Mutational analysis of an antibody Fv designed against a gamma-butyrobetaine hydroxylase-like domain

The target was the gamma-butyrobetaine hydroxylase-like N-terminal domain-containing protein from the Bacteroidota/Chlorobiota group.

Target sequence: MEPIEITKIDGDKLKITWLDGFVSVISLKDLRDNCPCASCQGEQVGFKKFEPLKLDVIKPGTYEIDSIEPVGNYAIQIIWKDGHDTGIYSFEYLRQVMEKFGTKI

Starting Fv, with the heavy and light chains each numbered sequentially: VH: QVQLVQSGAEVKKPGASVKVSCKASGYTFTNYIINWVRQATGQGLEWMGWIDLDTGRTGYAQKFQGRVTMTRNTSISTAYMELSSLRSEDTAVYYCARPRSWFNIQNIPYWGQGTTVTVSS VL: QSVLTQPPSVSAAPGQKVTISCSGSSSNIGVLSVSWYQQLPGTAPKLLIYDDNERPSGIPDRFSGSKSGTSATLGITGLQTGDEADYYCGTSELSVTRQVVFGGGTKLTVL

Structure prediction before any mutation:
Amino acid sequence: MEPIEITKIDGDKLKITWLDGFVSVISLKDLRDNCPCASCQGEQVGFKKFEPLKLDVIKPGTYEIDSIEPVGNYAIQIIWKDGHDTGIYSFEYLRQVMEKFGTKI
Amino acid sequence: QVQLVQSGAEVKKPGASVKVSCKASGYTFTNYIINWVRQATGQGLEWMGWIDLDTGRTGYAQKFQGRVTMTRNTSISTAYMELSSLRSEDTAVYYCARPRSWFNIQNIPYWGQGTTVTVSS
Amino acid sequence: QSVLTQPPSVSAAPGQKVTISCSGSSSNIGVLSVSWYQQLPGTAPKLLIYDDNERPSGIPDRFSGSKSGTSATLGITGLQTGDEADYYCGTSELSVTRQVVFGGGTKLTVL
């Protein structure tokens, strides 16, 4: 299960086409809100008790992509214009996010 | 900075094989794939396949399945394309080309200089 | 026998505008992005446009791309004699494996 194409559309969405033919579009906000890194999931024991604190303070560029970089052949790194670059989206995780929060085409 | 330098021109007889090399520099070799593309004189671009430089996995165009073998040597950052059972219609310039990433592989900013292969009796 | 159809040639005078079409299908251009390449005589192809309408660094804005349905268009304004070249569209295809498909190419002559 791997992406074959990743493109930005309308300036605020990401379209991902997968090898199995699945196509979905997600807002950059939803993509950022589901960043898998430790700081976006919150600084806490277990994550279960605390909301991600950083979503209440929005820096300029928080929902704007600077670049998307390959990480081996199993993930992508999304570099955001607010300087956030620690989010490594495995294909397995990225697929789950796209299925749950994306709009199917 | 990113460079792809290919081996020199080859002259082959029908039925022979040819192996073209493509030495990469200026990037982490195993993080990417290489496309191979050929072009006969006065003709268009014809995609042959890709190789994942980390795993050695390949995807070949149906037309070349069974005649093409793509390999690499990671210790010297070099990709190879071997085409067997050569015919006169295989006379072409052969390019190695690196897409920006392993996804969107049709986005190809980096090309080797090309290797002319001539198949004549 | 290109999967993607381009006119074999186009021509225009210096300073004019030209467009080059690329016609595909719902399994390629209709769902996947288009790249355009310029090939000067005796040289490797050069990426002009990617992701339908994006220009790599160093490509002047007189080159533009667009897509509608299953067709893509390369536009070149302010035509120069140095633009005389072959132009190829390329995309991918929905399939069991990743692949690249190219159009048959368009020869641009600057008169």

All structures and binding outcomes described here were computed predictions, with no experimental measurements behind them.

When light S95G was introduced into the starting design, the predicted verdict for binding was improvement. Light Ser95, in CDR-L3, had only grazed target Leu19, and glycine did the same. Elsewhere, heavy Phe103 exchanged its packing against target Ile4 for target Pro3, and light Leu94 settled against target Gly21. Hydrogen bonds were lost between heavy Asp52 and target Asn73 and between the light Val31 backbone and target Lys15. These contacts did not clearly explain the gain, although glycine may have allowed the loop a more favorable backbone conformation. This variant became the working design.

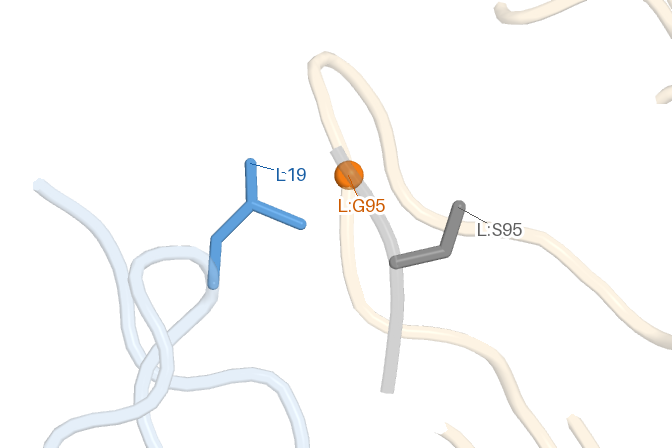
Light S95G near target Leu19, with the old side chain in gray, the new residue in orange and the target in blue. Only one of the repeated predictions is pictured each time, with dashes for its possible hydrogen bonds; the text counts only contacts that most of the models share.

The light S92D variant was predicted to lose much of its affinity. Light Ser92, also in CDR-L3, had made marginal contact with target Ile4, whereas the variant could not be placed reliably on the target. Aspartate is costly to withdraw from water, and it probably suited neither the hydrophobic target Ile4 nor the negative charges of target Glu2 and Glu5 in the same segment. The mutation was not kept.

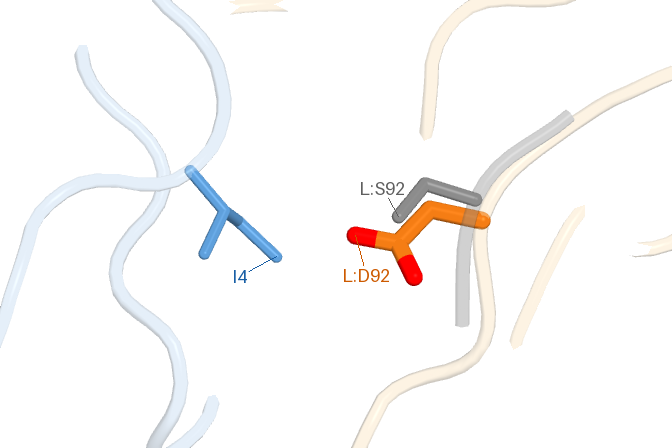
Light S92D beside target Ile4, with the variant superimposed on the earlier design's pose.

Modelled binding after heavy N104W was far worse than that of the working design. Heavy Asn104 had fastened CDR-H3 to a target strand, pairing backbone to backbone with target Ile4, resting against target Glu5 and hydrogen bonding to the backbone of target Ile6. No dependable pose emerged with tryptophan. A small amide can meet a strand's polar groups at close range, and the bulky indole probably prevented that approach. Asparagine was retained.

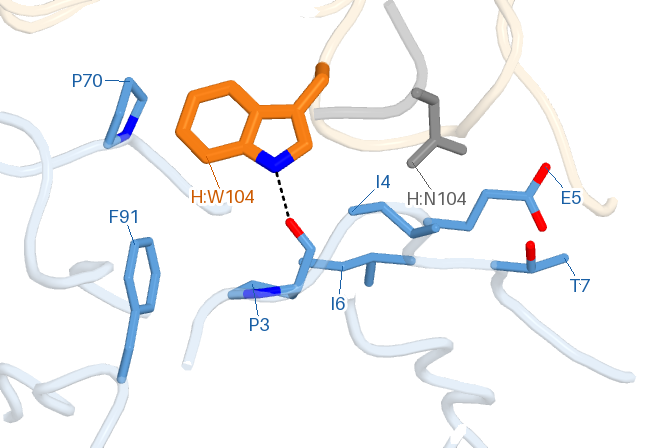
Heavy N104W with target residues Pro3 to Thr7, Pro70 and Phe91.

For heavy F103R, computed binding deteriorated sharply relative to the working design. Heavy Phe103, the adjacent CDR-H3 residue, had lain against a hydrophobic patch formed by target Pro3, Ile6, Ile76 and Phe91. The arginine variant had no well-defined binding mode and was discarded. The likely reason was that these nonpolar side chains offered nothing to compensate for burying a charged guanidinium group.

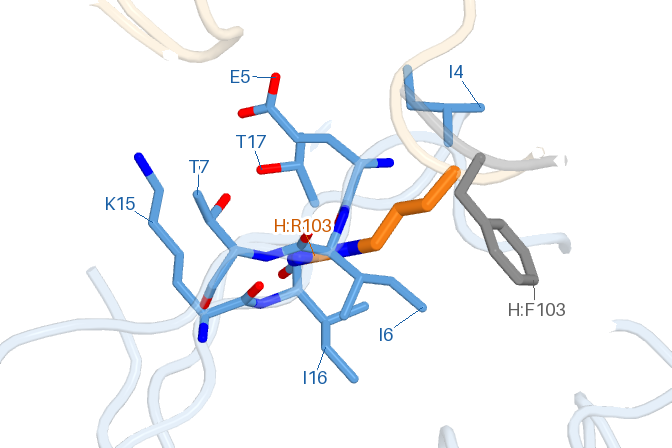
Heavy F103R overlaid on the earlier design's pose, with target residues Ile4 to Thr7 and Lys15 to Thr17.

In the variant heavy R57G + heavy F103Y + light L94R, predicted engagement with the target faded markedly. Heavy Arg57, in CDR-H2, had formed a salt bridge with target Glu2 and leaned on target Asn73, while heavy Phe103 had occupied the hydrophobic patch and light Leu94 had covered target Gly21. The new complex was too uncertain for contacts to be assigned. Removing the salt bridge, bringing a hydroxyl into the patch or adding a charge to CDR-L3 could each have contributed, but their effects could not be separated. None of the mutations was adopted.

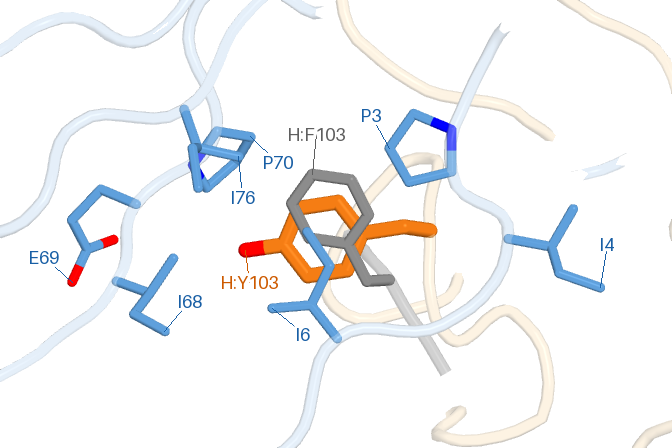
Heavy F103Y among target residues including Pro3, Ile4, Ile6, Pro70 and Ile76.

When heavy N31S + heavy I108M + light L94V was introduced, the prediction was essentially no change in binding. Heavy Asn31, in CDR-H1, had brushed target Glu69 and Pro70, and serine made no persistent contact. Heavy position 108, in CDR-H3, had no stable contact with either side chain, and light Val94 lay against target Gly21 as leucine had. Light Val31 gained packing with target Val23, while like charges drew together, light Asp51 with target Glu5 and light Lys67 with target Lys15. The mutated sites appeared to tolerate these mild substitutions, at least in combination, and the working design stayed as it was.

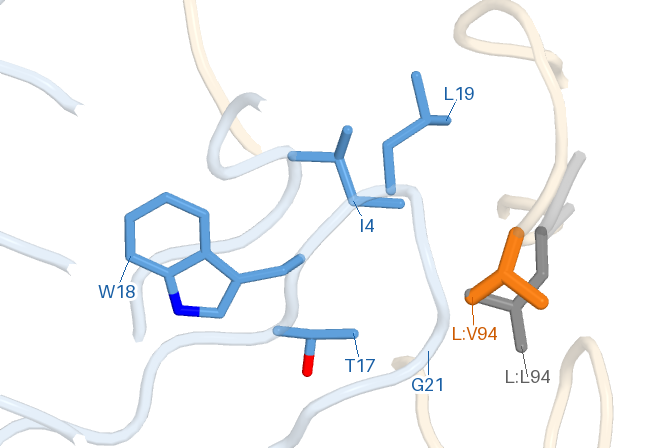
Light L94V with target Ile4, Thr17, Trp18, Leu19 and Gly21.

The heavy F103M variant lost predicted affinity. Methionine kept the contacts of heavy Phe103 with target Pro3 and Ile6 and added target Ile4 and Glu5, but it no longer packed against target Ile76 or Phe91. A flexible nonpolar side chain thus preserved a defined pose, which arginine had not, yet apparently filled the patch less well than a broad aromatic ring. Phenylalanine was kept.

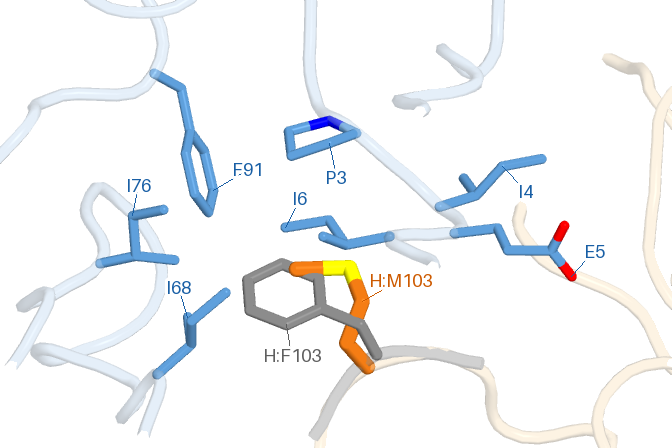
Heavy F103M with target residues Pro3 to Ile6, Ile68, Ile76 and Phe91.

Binding after heavy F103G was computed to be far worse than that of the working design. Glycine removed the whole side chain that had contacted target Pro3, Ile6, Ile76 and Phe91, and the Fv no longer took up a reliable position. An empty patch, perhaps together with a more flexible CDR-H3, would explain why the loss exceeded that with methionine. The variant was set aside.

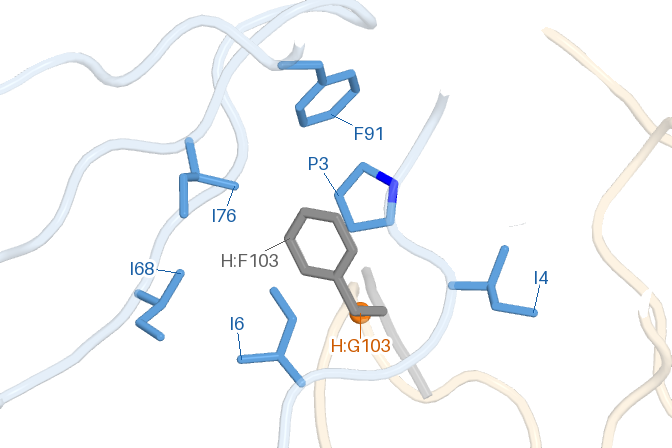
Heavy F103G with target Pro3, Ile4, Ile6, Ile68, Ile76 and Phe91.

For light L32F + L94I + G95N, predicted binding remained about level with the working design. Light Leu32, in CDR-L1, had touched target Ile4, Glu5 and Thr17, of which phenylalanine kept only Glu5. Light residue 94 moved from target Gly21 to target Ile4, and light residue 95 lost its faint contact with target Leu19. The Fv also shifted, parting heavy Phe103 from target Pro3. In the new pose, heavy Asn31 met target Gly72, heavy Asp54 hydrogen bonded to target Asn73 and heavy Arg100 formed a salt bridge with target Glu69. These heavy-chain gains may have offset the losses. The mutations were not carried forward.

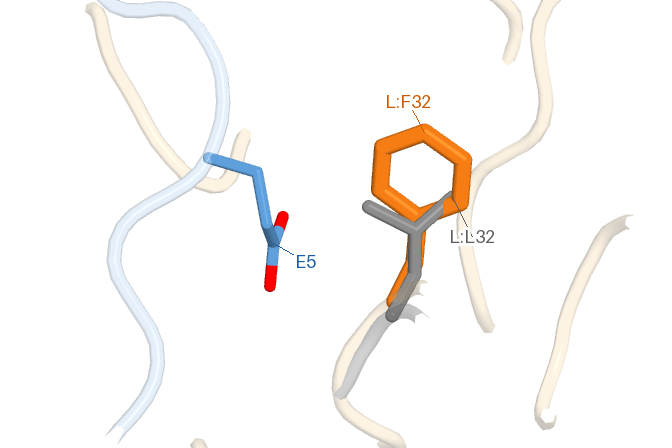
Light L32F beside target Glu5, with the earlier binder superimposed on the new pose.

The light L32N + S92G + V96E variant's engagement with the target was predicted to intensify. Light Asn32 stayed against target Glu5 but gave up leucine's contacts with target Ile4 and Thr17. Light Gly92 lost serine's marginal contact with target Ile4, and light Glu96, in CDR-L3, skimmed target Leu19 as valine had. Elsewhere, light Val31 gained packing with target Val23, the light framework residue Lys67 approached the like-charged target Lys15, and heavy Trp102 lost contact with target Phe91. The contacts offered no clear account of the gain, and no single mutation could be credited. A neutral amide may have suited target Glu5, or the added glycine may have relaxed CDR-L3. All three mutations joined light S95G in the working design.

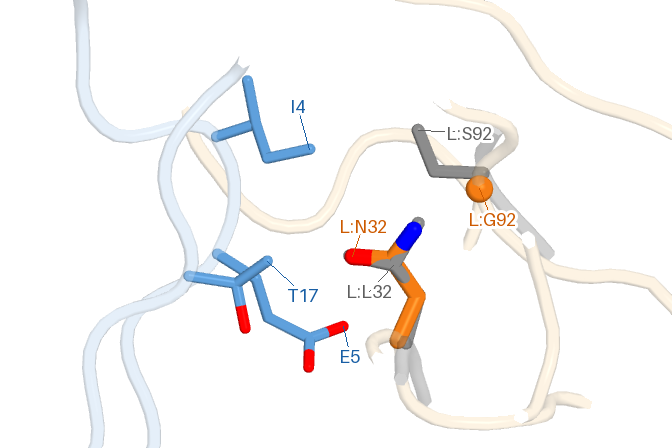
Light L32N + S92G with target Ile4, Glu5 and Thr17.

When heavy F103V + light N32S + light L94W was introduced, the computed verdict was severe impairment of binding. Heavy Phe103 had rested on target Pro3, Ile6 and Ile76, light Asn32 on target Glu5 and light Leu94 on target Gly21. The variant gave no trustworthy pose and was dropped. Valine may have been too short to fill the hydrophobic patch, in keeping with the other replacements of heavy Phe103, but the light-chain mutations could also have been responsible.

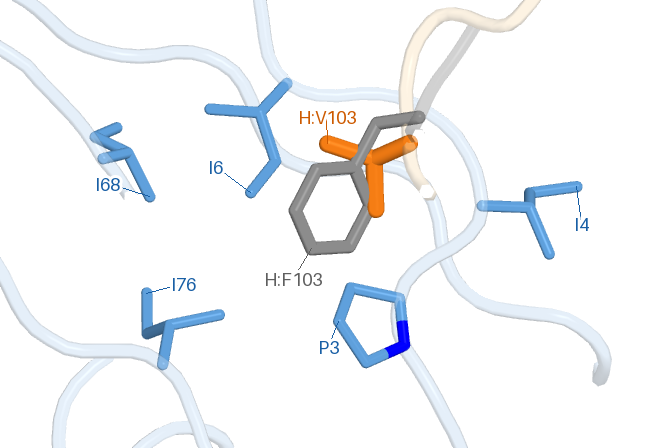
Heavy F103V with target Pro3, Ile4, Ile6, Ile68 and Ile76.

The light R98I variant suffered a large loss of predicted affinity. Light Arg98, in CDR-L3, had combined a salt bridge to target Glu2 with packing against target Ile4, and isoleucine preserved only the packing. The Fv shifted, also breaking the salt bridge from heavy Arg57 to target Glu2, the contact of heavy Phe103 with target Pro3 and the hydrogen bond from the light Val31 backbone to target Thr17. Heavy Asn31 and Ser101 gained packing with target Gly72 and Pro70, respectively, and heavy Arg100 paired with target Glu69, but these did not compensate. Charge pairing with target Glu2 therefore seemed to help orient the whole Fv, and arginine was retained.

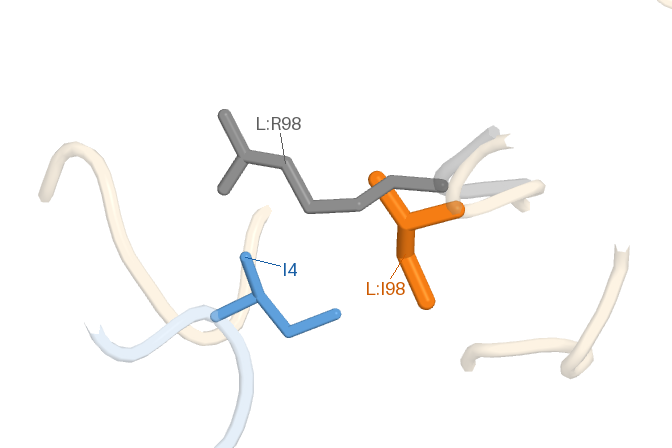
Light R98I beside target Ile4, with the earlier binder overlaid on the new pose.

Modelled binding after light D51G was worse than that of the working design. Light Asp51, in CDR-L2, had packed against target Thr7 while lying near the like-charged target Glu5. Glycine removed that possible repulsion but scarcely reached target Thr7. Heavy Phe103 also lost target Pro3 and Ile76, and light Leu94 lost target Gly21. In exchange, heavy Asp54 hydrogen bonded to target Asn73, heavy Arg100 formed a salt bridge with target Glu69 and heavy Trp102 met target Pro3. The lost packing apparently outweighed both these additions and any electrostatic relief, so aspartate stayed.

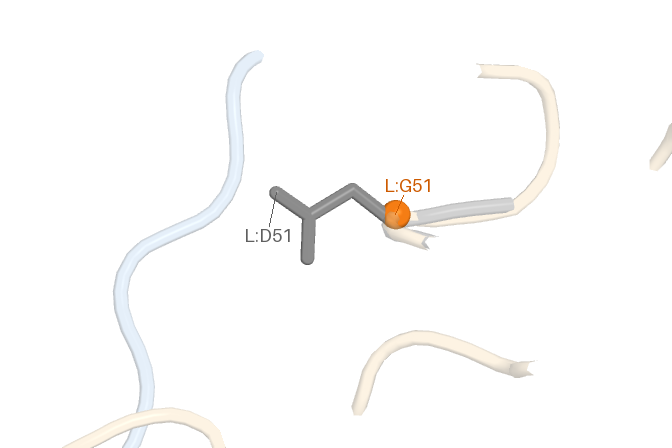
Light D51G, with the earlier binder superimposed on the new pose and no target residue near enough to be drawn.

For light N32D, predicted binding deteriorated greatly relative to the working design. Light Asn32 had sat against target Glu5, and no convincing pose was found for the variant. Because aspartate and asparagine are nearly identical in size and shape, repulsion from the target carboxylate was the most plausible cause. The mutation was rejected.

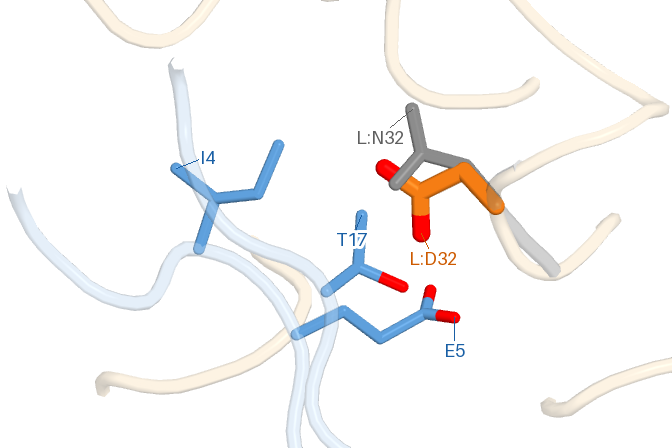
Light N32D placed on the earlier design's pose, with target Ile4, Glu5 and Thr17.

The heavy W102Y variant's engagement with the target was expected to strengthen. In the working design, heavy Trp102 of CDR-H3 had packed against target Pro70, and tyrosine preserved this pairing of an aromatic ring with proline. Nearby, heavy Asn104 gained a hydrogen bond to target Thr7, suggesting that the smaller ring let the loop sit more favorably along the target strand. The mutation was carried forward.

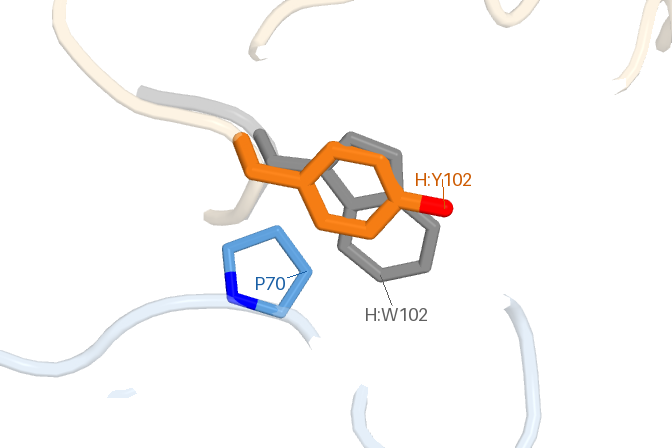
Heavy W102Y beside target Pro70.

The best design overall thus carried heavy W102Y together with light L32N + S92G + S95G + V96E. It was predicted to bind far better than the starting Fv, and its interface was modelled with confidence.

Final Fv sequence: VH: QVQLVQSGAEVKKPGASVKVSCKASGYTFTNYIINWVRQATGQGLEWMGWIDLDTGRTGYAQKFQGRVTMTRNTSISTAYMELSSLRSEDTAVYYCARPRSYFNIQNIPYWGQGTTVTVSS VL: QSVLTQPPSVSAAPGQKVTISCSGSSSNIGVNSVSWYQQLPGTAPKLLIYDDNERPSGIPDRFSGSKSGTSATLGITGLQTGDEADYYCGTGELGETRQVVFGGGTKLTVL

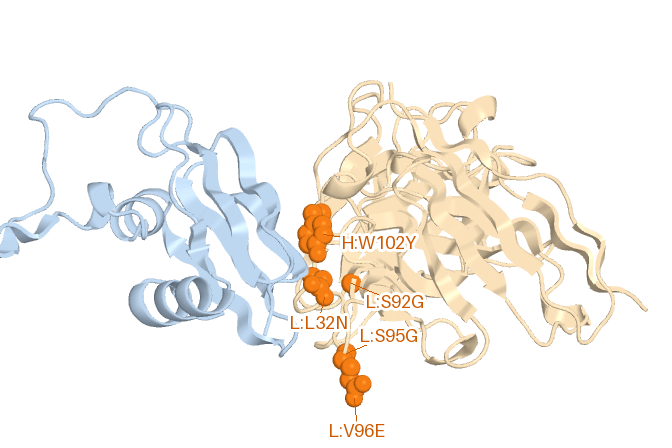
The final complex, with the target in pale blue, the Fv in pale orange and the side chains that differ from the start as orange spheres.

Taken together, the predictions favored a binder that held the target segment from Glu2 to Thr7 and covered the adjoining hydrophobic patch. Heavy position 103 did best with a large, nonpolar aromatic ring, which in the final design lay against target Pro3, Ile4, Ile6 and Ile76. Methionine fared worse there, and arginine and glycine far worse, while tyrosine and valine appeared only in unfavorable combinations. Heavy position 104 favored the compact, hydrogen-bonding asparagine over tryptophan, and heavy position 102 favored tyrosine over tryptophan against target Pro70.

Around this core, the predictions favored positive partners for target Glu2, namely light Arg98 and heavy Arg57, although only the former was tested alone. Target Glu5 was met by neutral polar residues, with hydrogen bonds from heavy Gln106 and light Ser33 and packing from light Asn32. Glycine was favored at light position 95 and formed part of a favorable combination at light position 92, while light position 94 accepted valine or isoleucine in combined variants. The changes to avoid were loss of the heavy Phe103 ring or the light Arg98 charge, bulk at heavy position 104, and aspartate at light position 32 or 92. The predicted penalty for negative charge was local, since light Glu96 was accommodated at the rim of the interface and light Asp51 was better kept than replaced with glycine.